# Fitting a nanobody to very short patch repair endonuclease

The site on bacterial very short patch repair endonuclease posed a problem of mixed chemistry. Nonpolar side chains sat among charged ones on a helical surface, beside a loop bearing histidine, aspartate and cysteine. A binder had to cover the greasy parts without stranding the polar groups away from water.

Target sequence: MTDVVSSEKRSQMMSGIRSKNTGPEMIVRRELHARGFRYRLHAKELPGKPDLVFPRYRCVVMVHGCFWHGHDCHLFKLPGTRVDFWLAKINRNRQRDIEVREALQAQSWRVLEVWECDLRASKKFGYIPLVDRIENWICAEGT

Starting nanobody: QVQLQESGGGLVQPGGSLRLSCAASGTTIRTHDMGWYRQAPGKERELVASITPSLLELYAESVEGRFTISRDNVKNTLYLQMNSLKPEDTAMYYCRDEDTESWGQGTQVTVSS

Predicted starting complex, target first:
């Protein structure tokens, strides 16, 4: 039996293009909103156009695909061909991620990164524990 | 070949503590989603806790606040600290590497007075 689902996921990882408003991301956003958090999406005036911006708490949440951003995890696997090409693309993205984080922190924004592997692990728990952790992080020191 | 070896189980009184260990070989756990499962007699195996490569800790509601998952990447070992143990925590506890789908053999935890 052919692995159609695995093939589709493989293709997305190889392209390095992340679809916006993913199902897991939407679930997390909806739960945060239900808990009373208000956020802006993809604020253009901020470095890196962060996925979620919480102005009241001076913090942002970035949602990263593990392949495109070169996360040190099992989901990051280079394609078997054109390795130098892909490494160059991934390393540019990693450097940009560093620059964005530093720029945001220089403007006194706290930055939380939520990785694709975190979202996958969270599905097994119904996402509520992940949302709890995000809420706790948002509210930390900002009581 | 991935091998996971659990240890640290035993008999403990209600309210007691135990620390489980899962030593991994044939893989590195640093980059993997790692989990603890348990199976009580007559019940299905259930997920208890997970820790991700980014060190995000996730817990089942039944153990939240009492159990702590952690890992030592140098020793390539996963841990489960179990505090305030209850009789309903009695089960065989299994370590799992979620990315390789490998299981350990399990270690028995019995909470009884």
């Amino acid at each position: 039996m052919t692995d159609v689902v695995s093939s589709e996921k493989r293709s997305q990882m190889m392209s390095g293009i992340r679809s916006k408003n993913t199902g897991p991301e939407m679930i997390v956003r909806r739960e945060l909103h239900a808990r009373g958090f208000r956020y802006r999406l993809h604020a253009k005036e901020l470095p890196g156009k962060p996925d979620l911006v919480f102005p009241r708490y001076r913090c942002v949440v970035m949602v990263h695909g593990c392949f495109w951003h070169g996360h040190d995890c099992h989901l990051f696997k280079l394609p078997g061909t054109r390795v130098d090409f892909w490494l160059a693309k991934i390393n540019r993205n990693r450097q940009r991620d560093i620059e964005v984080r530093e720029a945001l922190q220089a403007q006194s924004w706290r930055v939380l990164e939520v990785w694709e592997c975190d979202l996958r692990a969270s599905k097994k728990f119904g996402y509520i524990p992940l949302v709890d952790r995000i809420e706790n992080w948002i509210c930390a020191e900002g009581t | 070949q991935v091998q996971l070896q659990e240890s640290g189980g035993g008999l403990v009184q209600p309210g007691g503590s135990l620390r489980l260990s899962c030593a991994a070989s044939g893989t590195t756990i640093r980059t993997h989603d790692m989990g603890w499962y348990r199976q009580a007699p007559g019940k299905e195996r259930e997920l208890v806790a997970s820790i991700t490569p980014s060190l995000l800790e996730l817990y089942a509601e039944s153990v939240e606040g009492r159990f702590t998952i952690s890992r030592d990447n140098v020793k390539n070992t996963l841990y489960l600290q179990m505090n305030s143990l209850k009789p309903e925590d009695t089960a065989m506890y299994y370590c799992r590497d979620e990315d390789t789908e490998s299981w350990g053999q399990g270690t028995q935890v019995t909470v009884s007075s």

All structures and binding effects described here were computed, and none should be taken as an experimental finding. Numbering is sequential along each chain and follows no antibody scheme.

At the start, the nanobody's CDR2 lay against the target's helices, CDR1 met the target loop from D72 to H74, and CDR3 reached both regions. Each candidate was made from, and compared with, the incumbent, meaning the best design so far.

## S54T

With S54T, predicted binding deteriorated sharply versus the starting design. S54, in CDR2, had hydrogen-bonded to target D118, whereas the threonine candidate could not be placed reliably. Threonine keeps the hydroxyl, so its extra methyl may have been awkward in this setting.

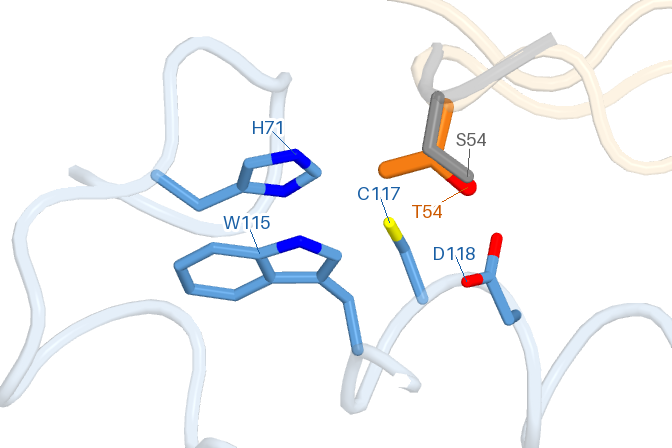
S54T laid onto the earlier design's pose, with the old side chain gray, the new one orange, and target H71, W115, C117 and D118 blue. Dashes in these pictures mark polar contacts in a single prediction; only those that persist from model to model count as bonds in the text.

## S54I

In the S54I candidate, the modelled association was far weaker than in the incumbent, and no dependable pose emerged. Isoleucine cannot reproduce serine's side-chain hydrogen bond to target D118, and would probably press hydrocarbon against that carboxylate.

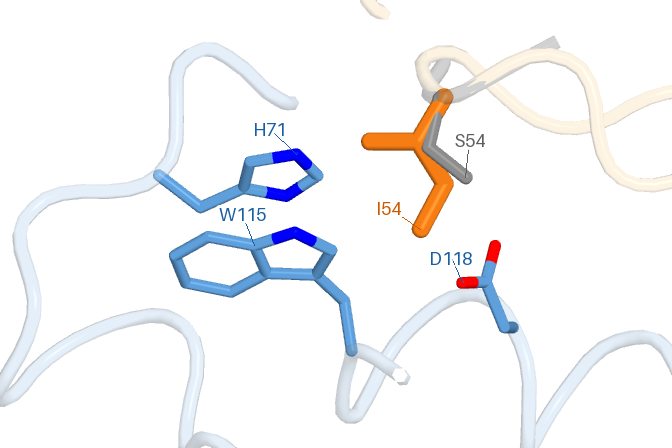
S54I laid onto the earlier pose, with target H71, W115 and D118.

## R30G

The computed verdict on R30G was a heavy loss. R30, in CDR1, had formed a salt bridge with target D72, and the glycine candidate's placement was uncertain. Removing the charge was a likely cause, though glycine may also have loosened the loop.

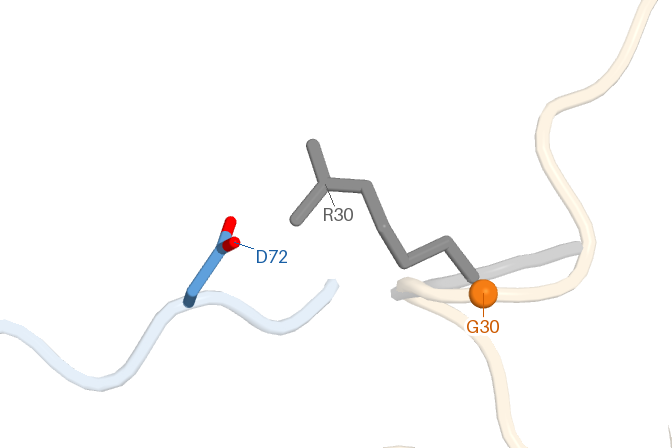
R30G laid onto the earlier pose, with target D72.

## L56S

L56S seemed to hurt predicted binding badly. The CDR2 leucine had rested against target D118, L130 and R133, and serine gave no convincing complex. It was probably too small and polar to cover L130 and the carbon portions of the charged residues.

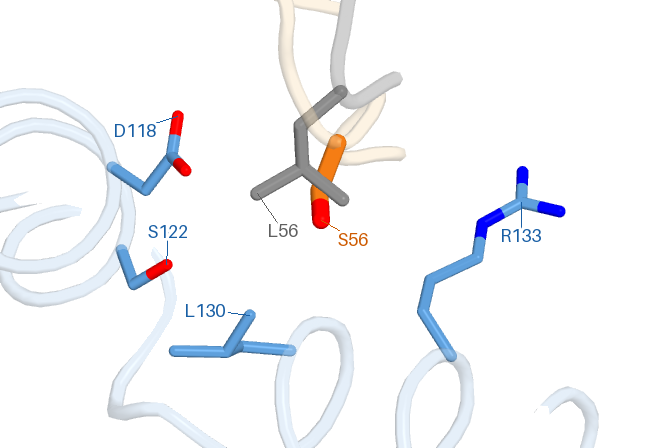
L56S laid onto the earlier pose, with target D118, S122, L130 and R133.

## R30K

For R30K, predicted binding was about steady, and the incumbent stayed. Lysine preserved the salt bridge to target D72, suggesting that positive charge mattered more here than arginine's particular shape.

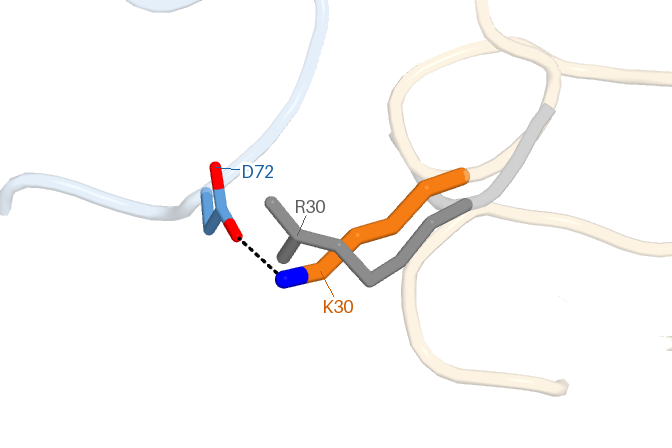
R30K beside target D72.

## P53R

With P53R, modelled binding fell far below the incumbent's. The CDR2 proline had nestled against target C73 and C117, while the arginine candidate found no trustworthy orientation. A long, charged side chain may have fitted poorly there, and proline's backbone restraint was also gone.

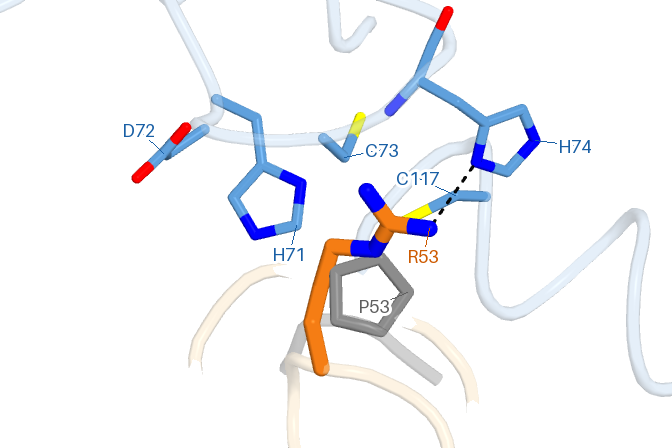
P53R with target H71, D72, C73, H74 and C117.

## L56N

In the L56N candidate, the predicted hold on the target was much weaker. No reliable structure showed what replaced leucine's packing against target D118, L130 and R133. Asparagine is closer to leucine in size than serine is, so the two results together pointed to a need for nonpolar surface.

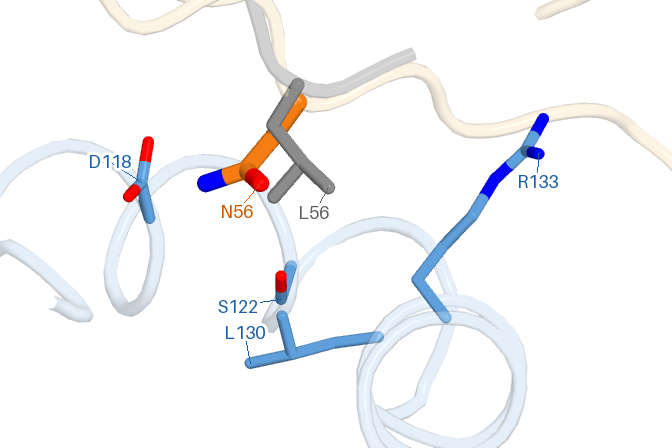
L56N laid onto the earlier pose, with target D118, S122, L130 and R133.

## S50I

S50I came out roughly neutral in the predictions and was not kept. In CDR2, serine had touched target F125, and isoleucine reached target K124 as well. However, binder D33 lost its salt bridge to K124, and binder R96 now lay near that like charge. The added packing may have offset the poorer electrostatics.

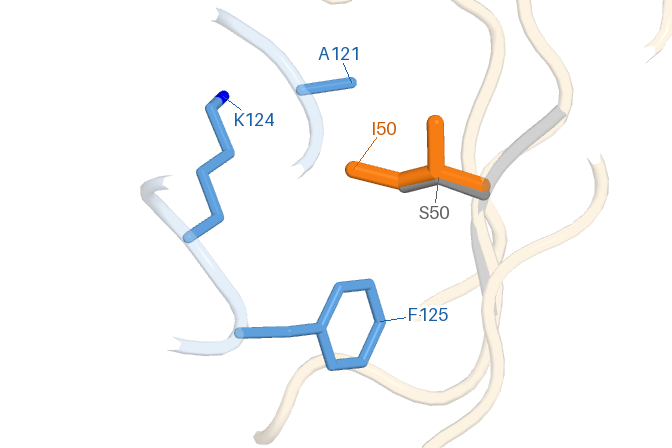
S50I with target A121, K124 and F125.

## L58M

L58M appeared to help predicted binding, and this candidate became the incumbent. Methionine kept the CDR2 leucine's contacts with target A121, S122, F125 and P129 but gave up L130. Binder S50 also lost its packing against target F125, as did binder P53 against target C117.

In exchange, target R133 gained hydrogen bonds with the binder's S54 side chain and through backbone contacts at S54 and L55. The flexible, unbranched methionine may have let CDR2 settle toward R133, putting the benefit away from the substitution itself.

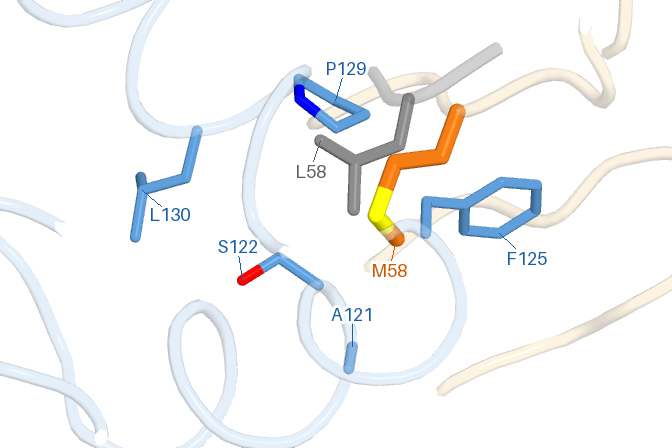
L58M with target A121, S122, F125, P129 and L130.

## D33Y

For D33Y, computed binding was far lower than for the new incumbent. D33, in CDR1, had paired with target K124, and the tyrosine candidate could not be positioned with confidence. The substitution removed a charge and added a large ring, which may have crowded the interface.

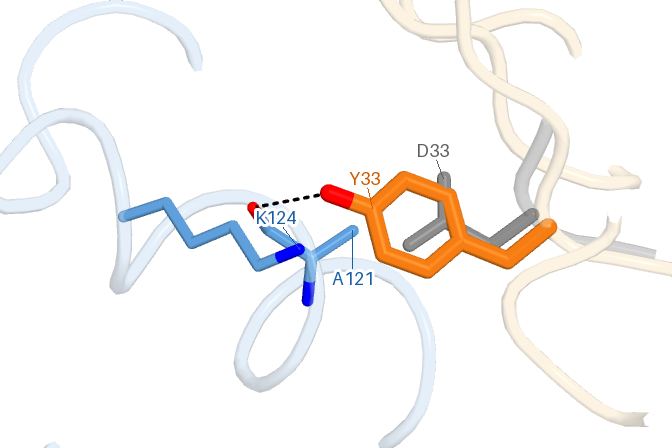
D33Y with target A121 and K124.

## R30N

With R30N, predicted binding deteriorated steeply. Asparagine only grazed target D72, where arginine had made a salt bridge, and the bridge between binder D33 and target K124 disappeared too. Taken with glycine and lysine, this argued for a long, positive side chain at position 30.

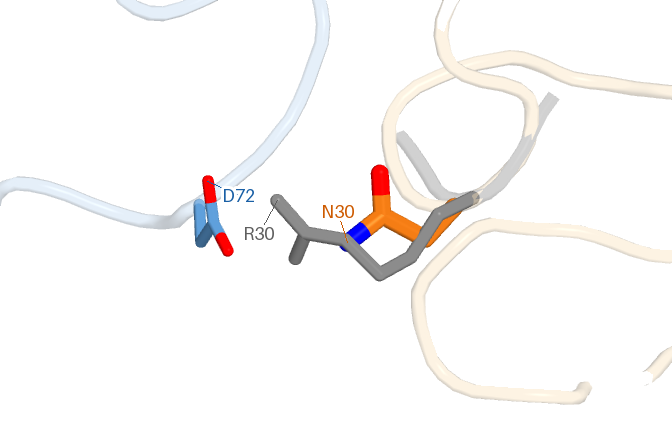
R30N beside target D72.

## S54E

In the S54E candidate, the modelled interaction was far weaker and its geometry uncertain. Serine had by now been hydrogen-bonding to both target D118 and R133. Glutamate might have attracted R133, but its length and repulsion from D118 probably counted for more.

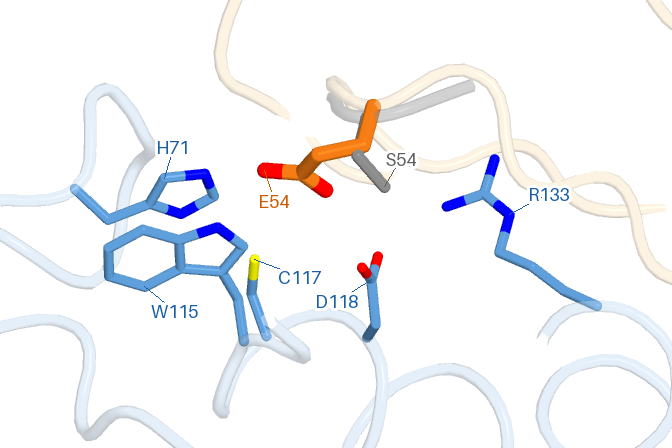
S54E laid onto the earlier pose, with target H71, W115, C117, D118 and R133.

## Y59L

The predicted verdict on Y59L was a large loss, with no credible pose. The CDR2 tyrosine had only brushed target F125, so its contacts did not explain the result. It may have supported the nanobody's own structure.

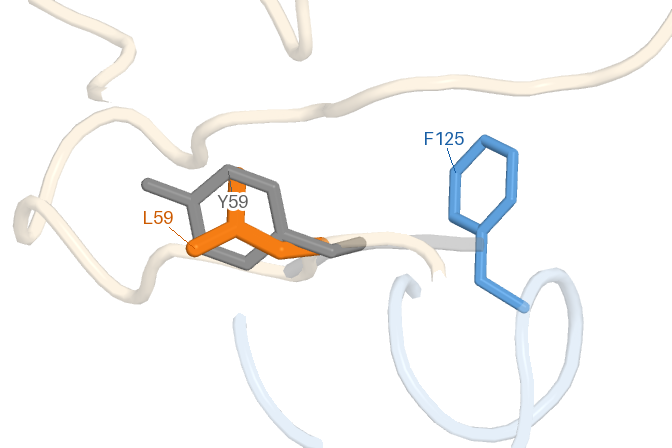
Y59L beside target F125.

## S50A

S50A seemed to do serious harm to computed binding. Serine had only skimmed target K124 and F125, whereas alanine packed against F125, as did binder E98. Binder T31 gained a backbone hydrogen bond to target H74, but binder H32 lost its packing there. Target K124 lost its contacts with binder D33 and L47 and acquired binder R96 as a like-charged neighbor.

The same charge rearrangement had accompanied the neutral S50I, so it was unlikely to be the whole explanation. The lost packing may have contributed.

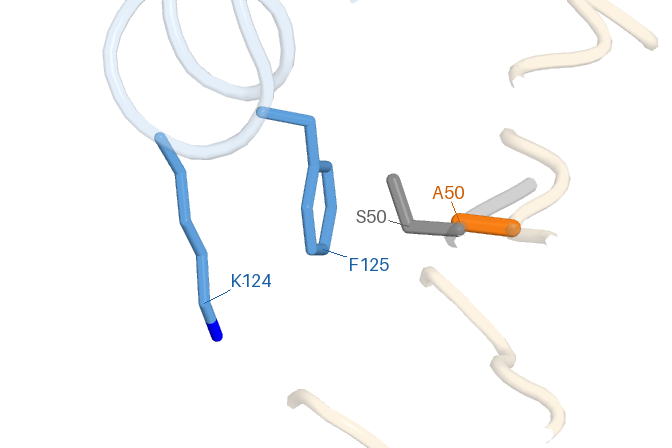
S50A with target K124 and F125.

## D33N

For D33N, predicted binding was higher, and the substitution joined L58M in the incumbent. Asparagine surrendered the salt bridge to target K124 and made only glancing contact with target A121. Framework Y37 now hydrogen-bonded to K124 and binder S50 regained its packing against target F125, although binder R96 lay near K124.

The salt bridge was apparently dispensable when the lysine found another partner. That made bulk a likelier explanation than lost charge for D33Y.

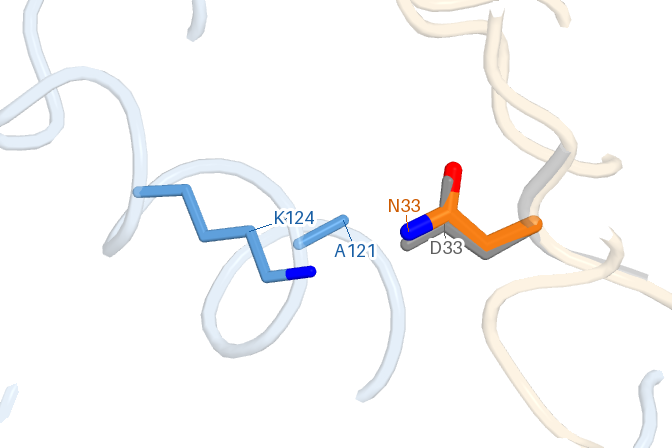
D33N with target A121 and K124.

## S54T with D33N and L58M

With S54T in this background, predicted binding improved over the incumbent, and the substitution was kept. Threonine retained serine's hydrogen bonds to target D118 and R133, including the backbone bond to R133, and added packing against D118.

The same substitution had been a large predicted loss in the starting design. The R133 contacts that arrived with L58M may have positioned the loop to accept a methyl, but D33N was also present, and no candidate separated their roles.

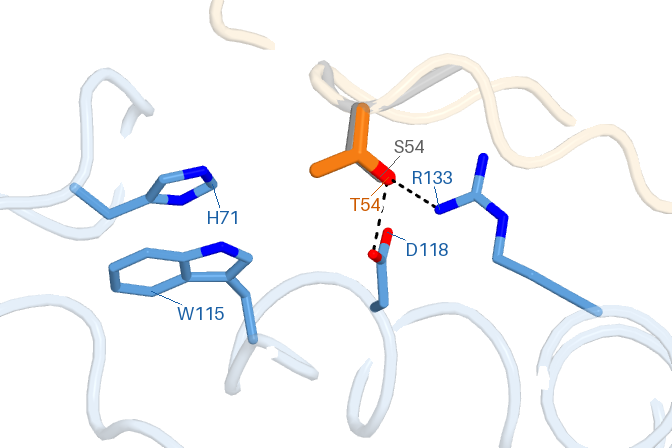
S54T with target H71, W115, D118 and R133.

## The design with D33N, S54T and L58M

The best design overall carried D33N, S54T and L58M. It had a confidently modelled interface and was predicted to bind far better than the start.

Final sequence: QVQLQESGGGLVQPGGSLRLSCAASGTTIRTHNMGWYRQAPGKERELVASITPTLLEMYAESVEGRFTISRDNVKNTLYLQMNSLKPEDTAMYYCRDEDTESWGQGTQVTVSS

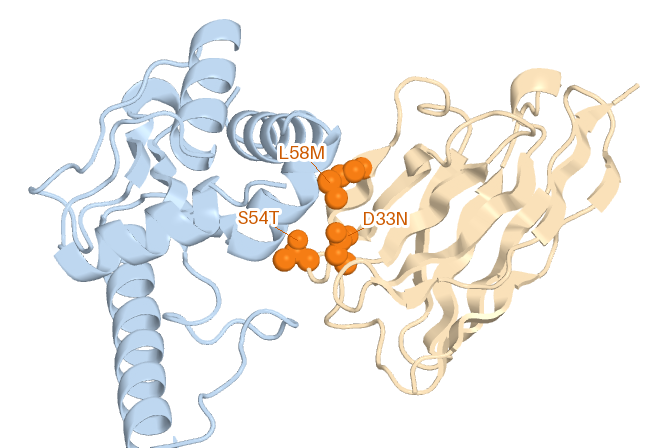
The final complex, with the target pale blue, the binder pale orange and the side chains changed by D33N, S54T and L58M as orange spheres.

## What this target wanted

The predictions favored a binder whose CDR2 combined nonpolar packing with compact hydrogen-bonding groups. Binder L56 and M58 covered the helical patch around target F125, P129 and L130, and P53 sat against target C73. Binder T52 bonded to target D118, while position 54 needed a small hydroxyl side chain for D118 and R133, with threonine preferred only once D33N and L58M were present.

At the target loop, the models favored arginine or lysine at binder position 30, opposite D72, with T31 pairing backbone to backbone with target H74. Target K124 was served by binder E98 and Y37, with a modest, neutral asparagine preferred at position 33.

The predictions disfavored uncharged replacements at 30, polar ones at 56, tyrosine at 33, arginine at 53, and isoleucine or glutamate at 54. They also warned against treating lightly engaged positions as free to change, since S50A and Y59L were both costly.